# Side-chain swaps in an antibody Fv against ferrous iron transport protein A

The site on ferrous iron transport protein A from an Acholeplasmataceae bacterium posed a mixed chemical problem. Its strands and an adjoining loop placed acidic and basic side chains beside hydrophobic ones, so a binder had to cover nonpolar surface without stranding nearby charges.

Target sequence: MRRIVLPKDKKVEDCFYIENDKVITLNNLKKNQIAKVLKIDIPSSTLRRRLLDMGLTKNTEVMVVNVAPFGSPITIKLRDYQLSVRKKDLENVIVEVIS

Starting Fv: VH: QVQLQESGPGLVAPSQSLSITCTVSGFSLTSYQVNWVRQPPGKGLEWLGMISTSGNTQYNSALKSRLSISKDNSKSQVFLKMNSLHTDDTARYYCARIESFRIAYWGQGTTVTVSS VL: DIVLTQSPASLSASVGETVTITCRASGNVKNLFAWYQQKQGKSPQLLVYYVKKLADGVPSRFSGSGSGTQYSLKINSLQPDDFGSYYCQHTDPPSTFGGGTKLEIK

Predicted starting complex, target first:
Amino acid sequence: MRRIVLPKDKKVEDCFYIENDKVITLNNLKKNQIAKVLKIDIPSSTLRRRLLDMGLTKNTEVMVVNVAPFGSPITIKLRDYQLSVRKKDLENVIVEVIS
Amino acid sequence: QVQLQESGPGLVAPSQSLSITCTVSGFSLTSYQVNWVRQPPGKGLEWLGMISTSGNTQYNSALKSRLSISKDNSKSQVFLKMNSLHTDDTARYYCARIESFRIAYWGQGTTVTVSS
Amino acid sequence: DIVLTQSPASLSASVGETVTITCRASGNVKNLFAWYQQKQGKSPQLLVYYVKKLADGVPSRFSGSGSGTQYSLKINSLQPDDFGSYYCQHTDPPSTFGGGTKLEIK
């Protein structure tokens, strides 16, 4: 992956790769991992609205506290509450792993 | 700018009740939970309890029977009440705003002395 | 409530040395774990959260580590401004603090 950095004091700014191992979908966040929501990349406005109403807004920090047998539902902790959400509903929630 | 300011009675007699008001500015109590923490003179920090954005509370189990936390969102105030005071309740009392899962903003605290 | 046993209670070290403070939890804290610094007469200040994430403005000579029930704060190249008290915290309500470590320089 190439990254373009705008220079202030360099003649040529590098085309370089960002290692995006930290940027994943929320459905792939592991138990006890913590991530920051970057965006919800979903064409459906109904599901997008529901996820936003649940509190999955930009910059919200979330932690997976439990993954049920067979991988779904996933229980996440955010703000001052917990939610159990189907794994598939989180597949388009883009997050950055913090810890 | 985020600020929290505690205001309390200073000196209180044993067996009486303590009331402390935390006045906040720069944020809404509907968006952030607040914690209460105390520190006896020369001793460590002790978590007392919290009030969530929706008004739910949780308390230190050892103190739960004597503690009550409430708030008034429209006045930007959080209230701590503690009943049946002992001299051991002498401490500096802090309110603090939670940033996700950590305390990022602390008030300067107010000292309460429990003495005859 | 989870009990945090913090050690040592008191520590003296010289500028430039490396020190480690430890905190043992009586149960699983699930990465909801923080460290605070408190200078004499001041409110505590957040130092580390989520076990190892540095708060804004905290120098990289501070580092947190741990998992399960054992956690540590390490301060490399100790500076005069680092003296004071340090507290660990399990941040999930009902929350608890460790007993504290007083760090004296020299």

All structures and changes in binding were computed predictions, and none was checked by experiment. Residues were numbered sequentially along each chain, not by an antibody convention. Each round was compared with the parent sequence, the best design up to that point, and swaps were carried forward only where stated.

## Light-chain Y to H at position 50

Swapping light-chain Y to H at position 50 was far inferior by the score. In CDR-L2, Y50 had rested against target I34, E61 and I98, with a hydrogen bond to E61 and a backbone hydrogen bond to target S99. The variant could not be placed reliably, perhaps because the smaller ring could not reproduce this network.

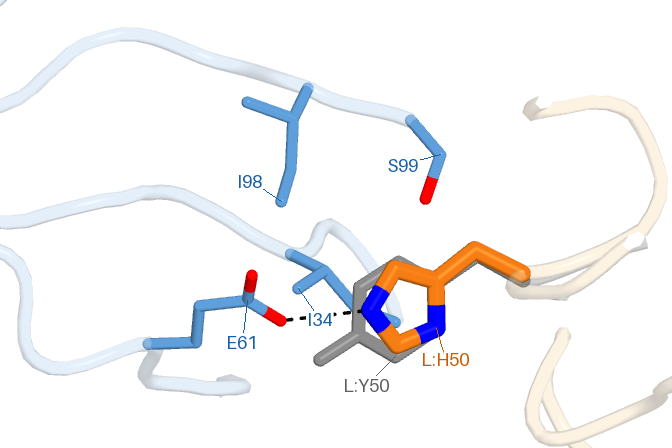
Light-chain Y to H at position 50, with the old side chain gray, the new one orange, and target I34, E61, I98 and S99 blue. Each close-up shows one of several predicted models, with close polar atoms joined by dashes; the description keeps to bonds found in a majority of the models.

## Heavy-chain Q to A at position 58, light-chain F to L at position 33

Heavy-chain Q to A at position 58 with light-chain F to L at position 33 scored as inferior to the parent sequence. Neither position touched the target consistently before or after, so the contacts did not explain the loss.

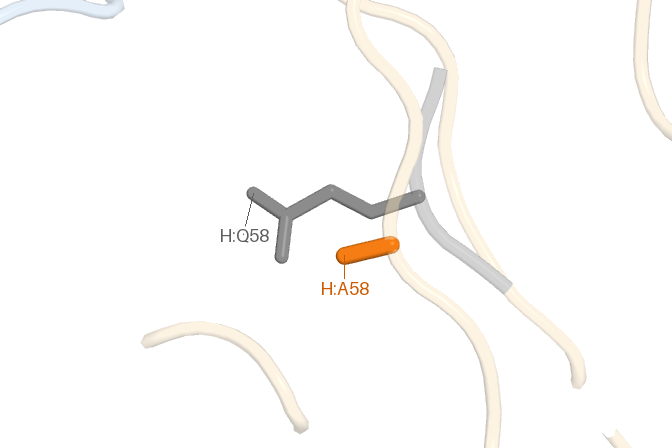
Heavy-chain Q to A at position 58, with no target residue close enough to draw.

## Heavy-chain R to P at position 102, light-chain L to E at position 32

Combining heavy-chain R to P at position 102 with light-chain L to E at position 32 gave a far inferior score. R102 had formed a salt bridge with target E61, and L32 had lain against target M63 and K77. No dependable binding geometry emerged. The lost charge pair, proline's backbone restriction or a carboxylate beside methionine could each have contributed.

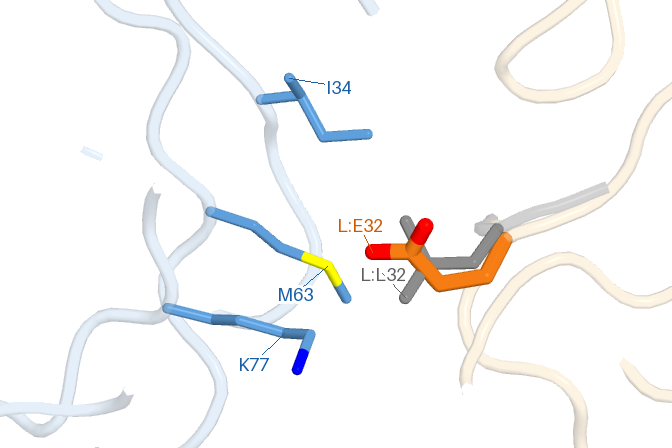
Light-chain L to E at position 32, overlaid on the parent pose near target I34, M63 and K77.

## Heavy-chain Q to D at position 33, light-chain V to A at position 51

This round paired heavy-chain Q to D at position 33 with light-chain V to A at position 51 and was far inferior by the score. Q33 had only grazed target R79 and D80, while V51 had no persistent contact. The variant's placement was uncertain. Repulsion from target D80 was plausible, but neither swap was tested alone.

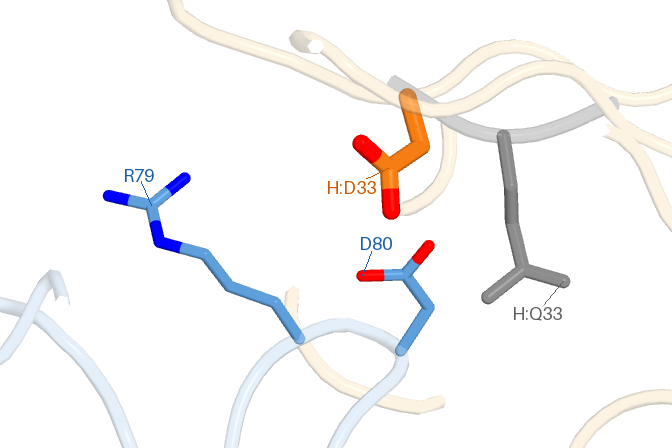
Heavy-chain Q to D at position 33, with target R79 and D80.

## Heavy-chain F to W at position 101, light-chain K to F at position 53

A far inferior score followed heavy-chain F to W at position 101 with light-chain K to F at position 53. F101 had nestled against target K77 and L78, and K53 against target I98. The new complex could not be modelled with confidence, possibly because one or both bulky rings fitted poorly.

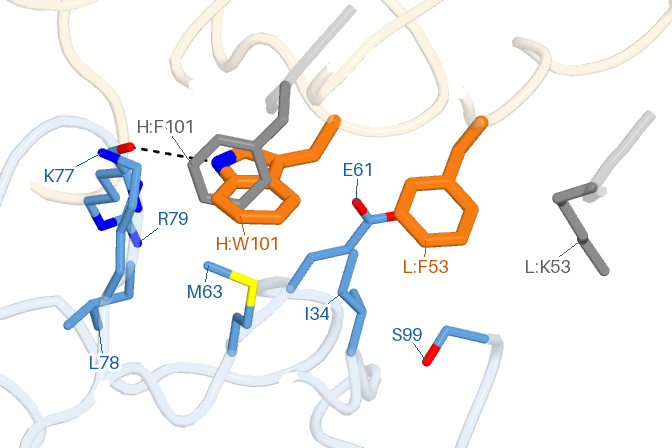
Heavy-chain F to W at position 101 and light-chain K to F at position 53, with target residues including I34, E61, K77 and L78.

## Light-chain V to I at position 51

Light-chain V to I at position 51 was superior by the score and entered the parent sequence. Neither residue made lasting target contact, but light-chain N31 gained packing against target I34. The extra methylene may have adjusted the neighboring CDR-L1 loop.

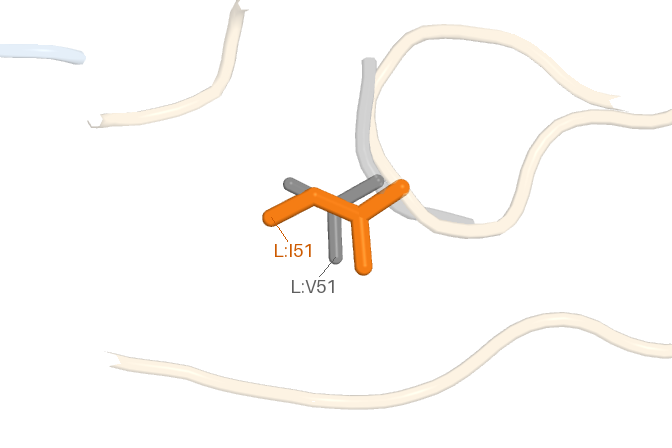
Light-chain V to I at position 51, with no target residue within drawing range.

## Light-chain L to F at position 32 and Y to N at position 50

Two light-chain swaps, L to F at position 32 and Y to N at position 50, together scored as far inferior. In the new parent sequence, L32 met target M63, while Y50 covered target I34, E61, I98 and S99 and hydrogen-bonded to E61. The variant had no trustworthy placement. Losing the tyrosine was a likely cause, although phenylalanine's share remained unknown.

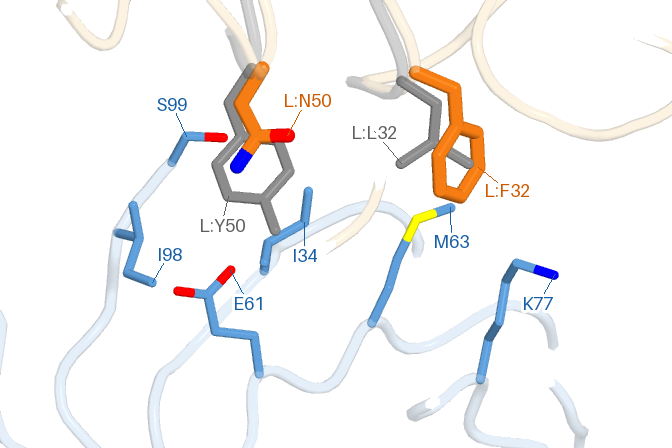
Light-chain Y to N at position 50 and L to F at position 32, overlaid on the parent pose with target I34, E61, M63, K77, I98 and S99.

## Light-chain Y to K at position 50

With light-chain Y to K at position 50, the design was far inferior by the score. Lysine could in principle have paired with target E61, yet no convincing complex was predicted. A flexible cation apparently could not replace a hydrogen-bonding ring lying against target I34 and I98.

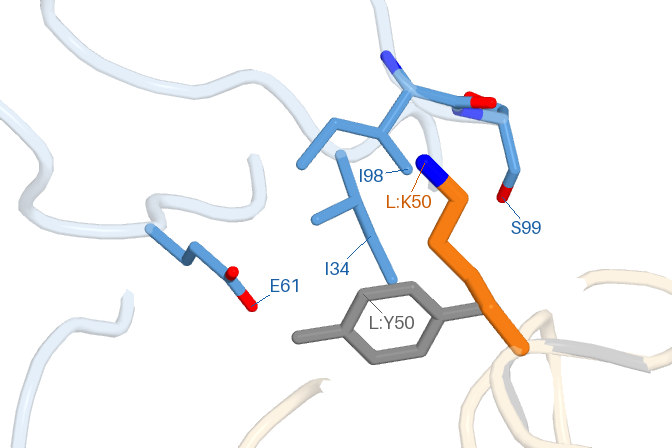
Light-chain Y to K at position 50, superimposed on the parent pose with target I34, E61, I98 and S99.

## Heavy-chain F to K at position 101, light-chain L to F at position 32

Heavy-chain F to K at position 101 plus light-chain L to F at position 32 proved far inferior by the score. The original residues had contacted target K77 and M63, respectively, and the variant's orientation was unresolved. Lysine may have repelled K77, or phenylalanine may have crowded M63.

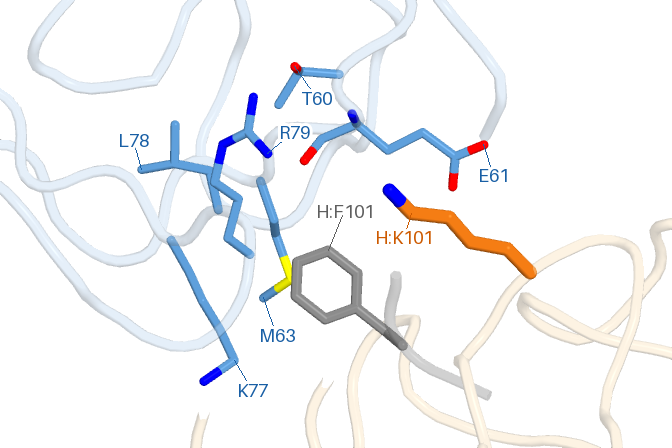
Heavy-chain F to K at position 101, overlaid on the parent pose with target residues including E61, M63, K77 and L78.

## Light-chain Y to D at position 50

The score was far inferior after swapping light-chain Y to D at position 50. No reliable arrangement replaced the tyrosine's contacts. Aspartate was probably too short to cover target I34 and I98, and would have brought a like charge toward target E61.

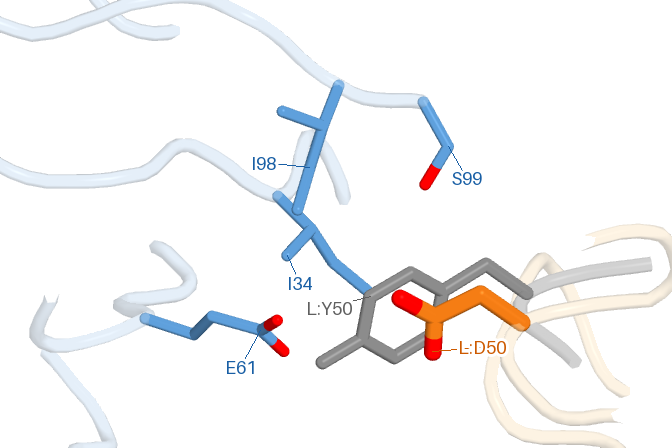
Light-chain Y to D at position 50, with target I34, E61, I98 and S99.

## Heavy-chain T to F at position 53

Changing heavy-chain T to F at position 53 left the design far inferior by the score. In CDR-H2, T53 had held target D80 through packing and both side-chain and backbone hydrogen bonds. The variant's position was uncertain, consistent with a large nonpolar ring being a poor partner for a carboxylate.

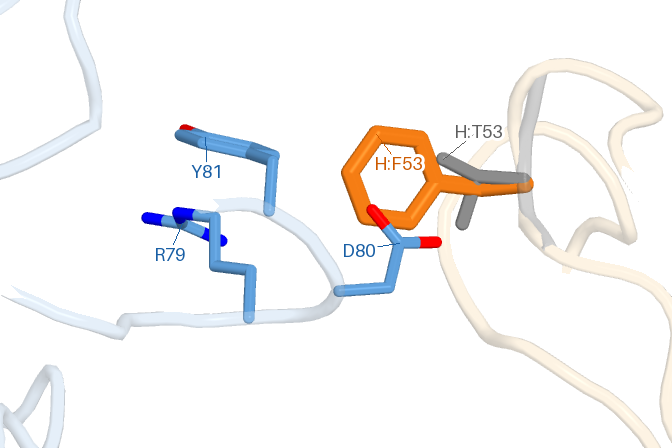
Heavy-chain T to F at position 53, superimposed on the parent pose with target R79, D80 and Y81.

## Light-chain Y to F at position 50

Light-chain Y to F at position 50 scored as far inferior. The ring still lay against target I34, E61 and I98, but the E61 hydrogen bond and the contact with target S99 disappeared. Heavy-chain S52 also lost its packing with target D80. Since only a hydroxyl had been removed, aromatic packing alone appeared insufficient here.

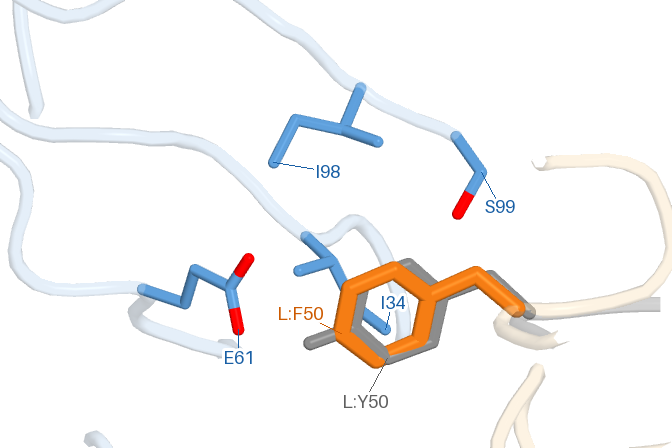
Light-chain Y to F at position 50, with target I34, E61, I98 and S99.

## Light-chain D to Q at position 92

By the score, light-chain D to Q at position 92 was inferior. A salt bridge from CDR-L3 to target K77 gave way to a glancing contact, suggesting that a neutral amide could not substitute for the negative charge.

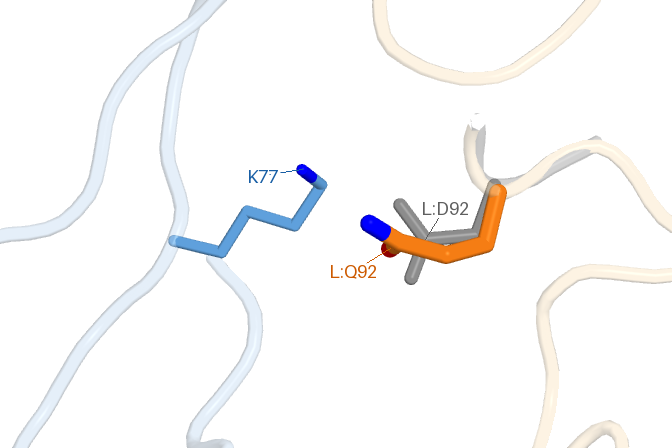
Light-chain D to Q at position 92, with target K77.

## Heavy-chain S to G at position 52, light-chain F to L at position 33

Heavy-chain S to G at position 52 with light-chain F to L at position 33 was superior by the score, and both swaps were kept. Serine had sat against target D80, which glycine only brushed, and light-chain position 33 still lacked steady target contact. These contacts did not explain the gain. The same light-chain swap had appeared in an inferior pair, but neither round isolated its effect.

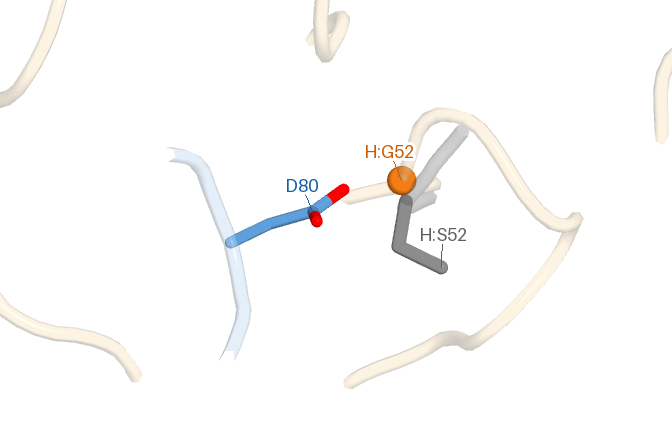
Heavy-chain S to G at position 52, with target D80.

## Light-chain L to V at position 32

The light-chain swap of L to V at position 32 produced a far inferior score. Leucine had pressed against target M63, whereas valine only skimmed target I34 and M63. The shorter side chain probably lacked the reach to cover this nonpolar patch.

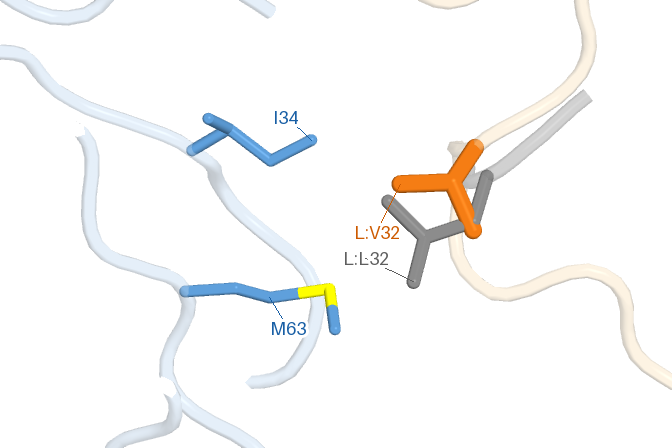
Light-chain L to V at position 32, with target I34 and M63.

## Heavy-chain N to D at position 56 and R to Q at position 102

Together, heavy-chain N to D at position 56 and R to Q at position 102 were far inferior by the score. Position 56 lost its marginal contact with target D80, and position 102 lost its salt bridge with target E61, although heavy-chain F101 gained packing there. Both swaps made the binder more negative near acidic residues, so either could have contributed.

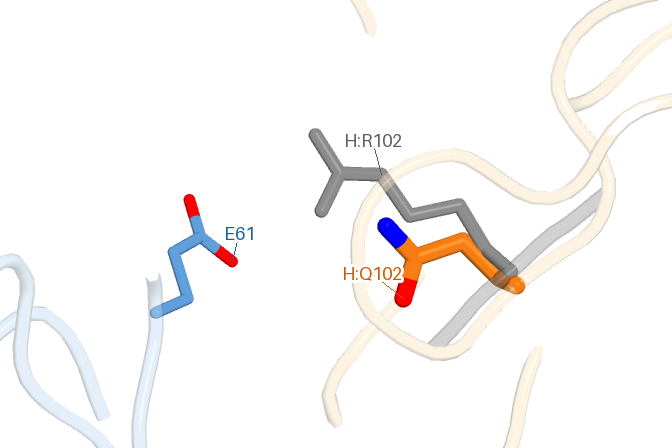
Heavy-chain R to Q at position 102, with target E61.

## Heavy-chain S to G at position 100

Swapping heavy-chain S to G at position 100 gave a superior score, and the swap was retained. In CDR-H3, serine had touched and hydrogen-bonded to target E61, which glycine scarcely reached. The contacts did not account for the improvement, though glycine may have allowed a more favorable loop conformation.

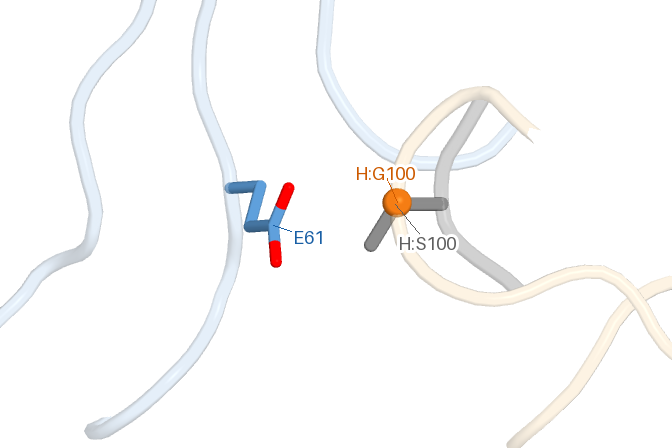
Heavy-chain S to G at position 100, with target E61.

## The resulting design and the target's preferences

The best design carried light-chain V to I at position 51 and F to L at position 33, with heavy-chain S to G at positions 52 and 100. It was far superior to the start by the score, and its interface was predicted with confidence.

Final Fv: VH: QVQLQESGPGLVAPSQSLSITCTVSGFSLTSYQVNWVRQPPGKGLEWLGMIGTSGNTQYNSALKSRLSISKDNSKSQVFLKMNSLHTDDTARYYCARIEGFRIAYWGQGTTVTVSS VL: DIVLTQSPASLSASVGETVTITCRASGNVKNLLAWYQQKQGKSPQLLVYYIKKLADGVPSRFSGSGSGTQYSLKINSLQPDDFGSYYCQHTDPPSTFGGGTKLEIK

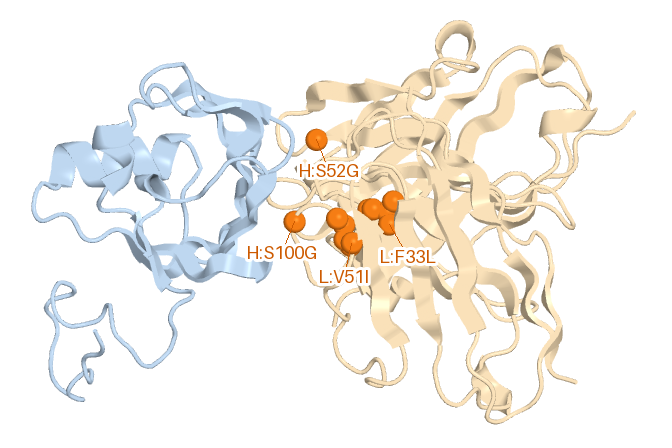
The whole final complex, with the target pale blue, the binder pale orange and side chains that differ from the start as orange spheres.

The predictions favored a hydrogen-bonding aromatic at light-chain position 50, where tyrosine covered target I34 and I98 while bonding to E61. They also favored complementary charges, with heavy-chain R102 opposite target E61 and light-chain D92 opposite target K77, although R102 was changed only in pairs. Small polar residues, heavy-chain T53 and N56, hydrogen-bonded to target D80, as light-chain N31 did to the backbone of target N32. Nonpolar coverage came from light-chain L32 on target M63, heavy-chain F101 on target M63, K77 and L78, and light-chain K53 on target I98.

The predictions disfavored replacing light-chain Y50, shortening light-chain L32, neutralizing the salt bridges or putting a bulky ring at heavy-chain position 53. Predicted gains came from modest swaps beside the main contact residues, which themselves stayed unchanged.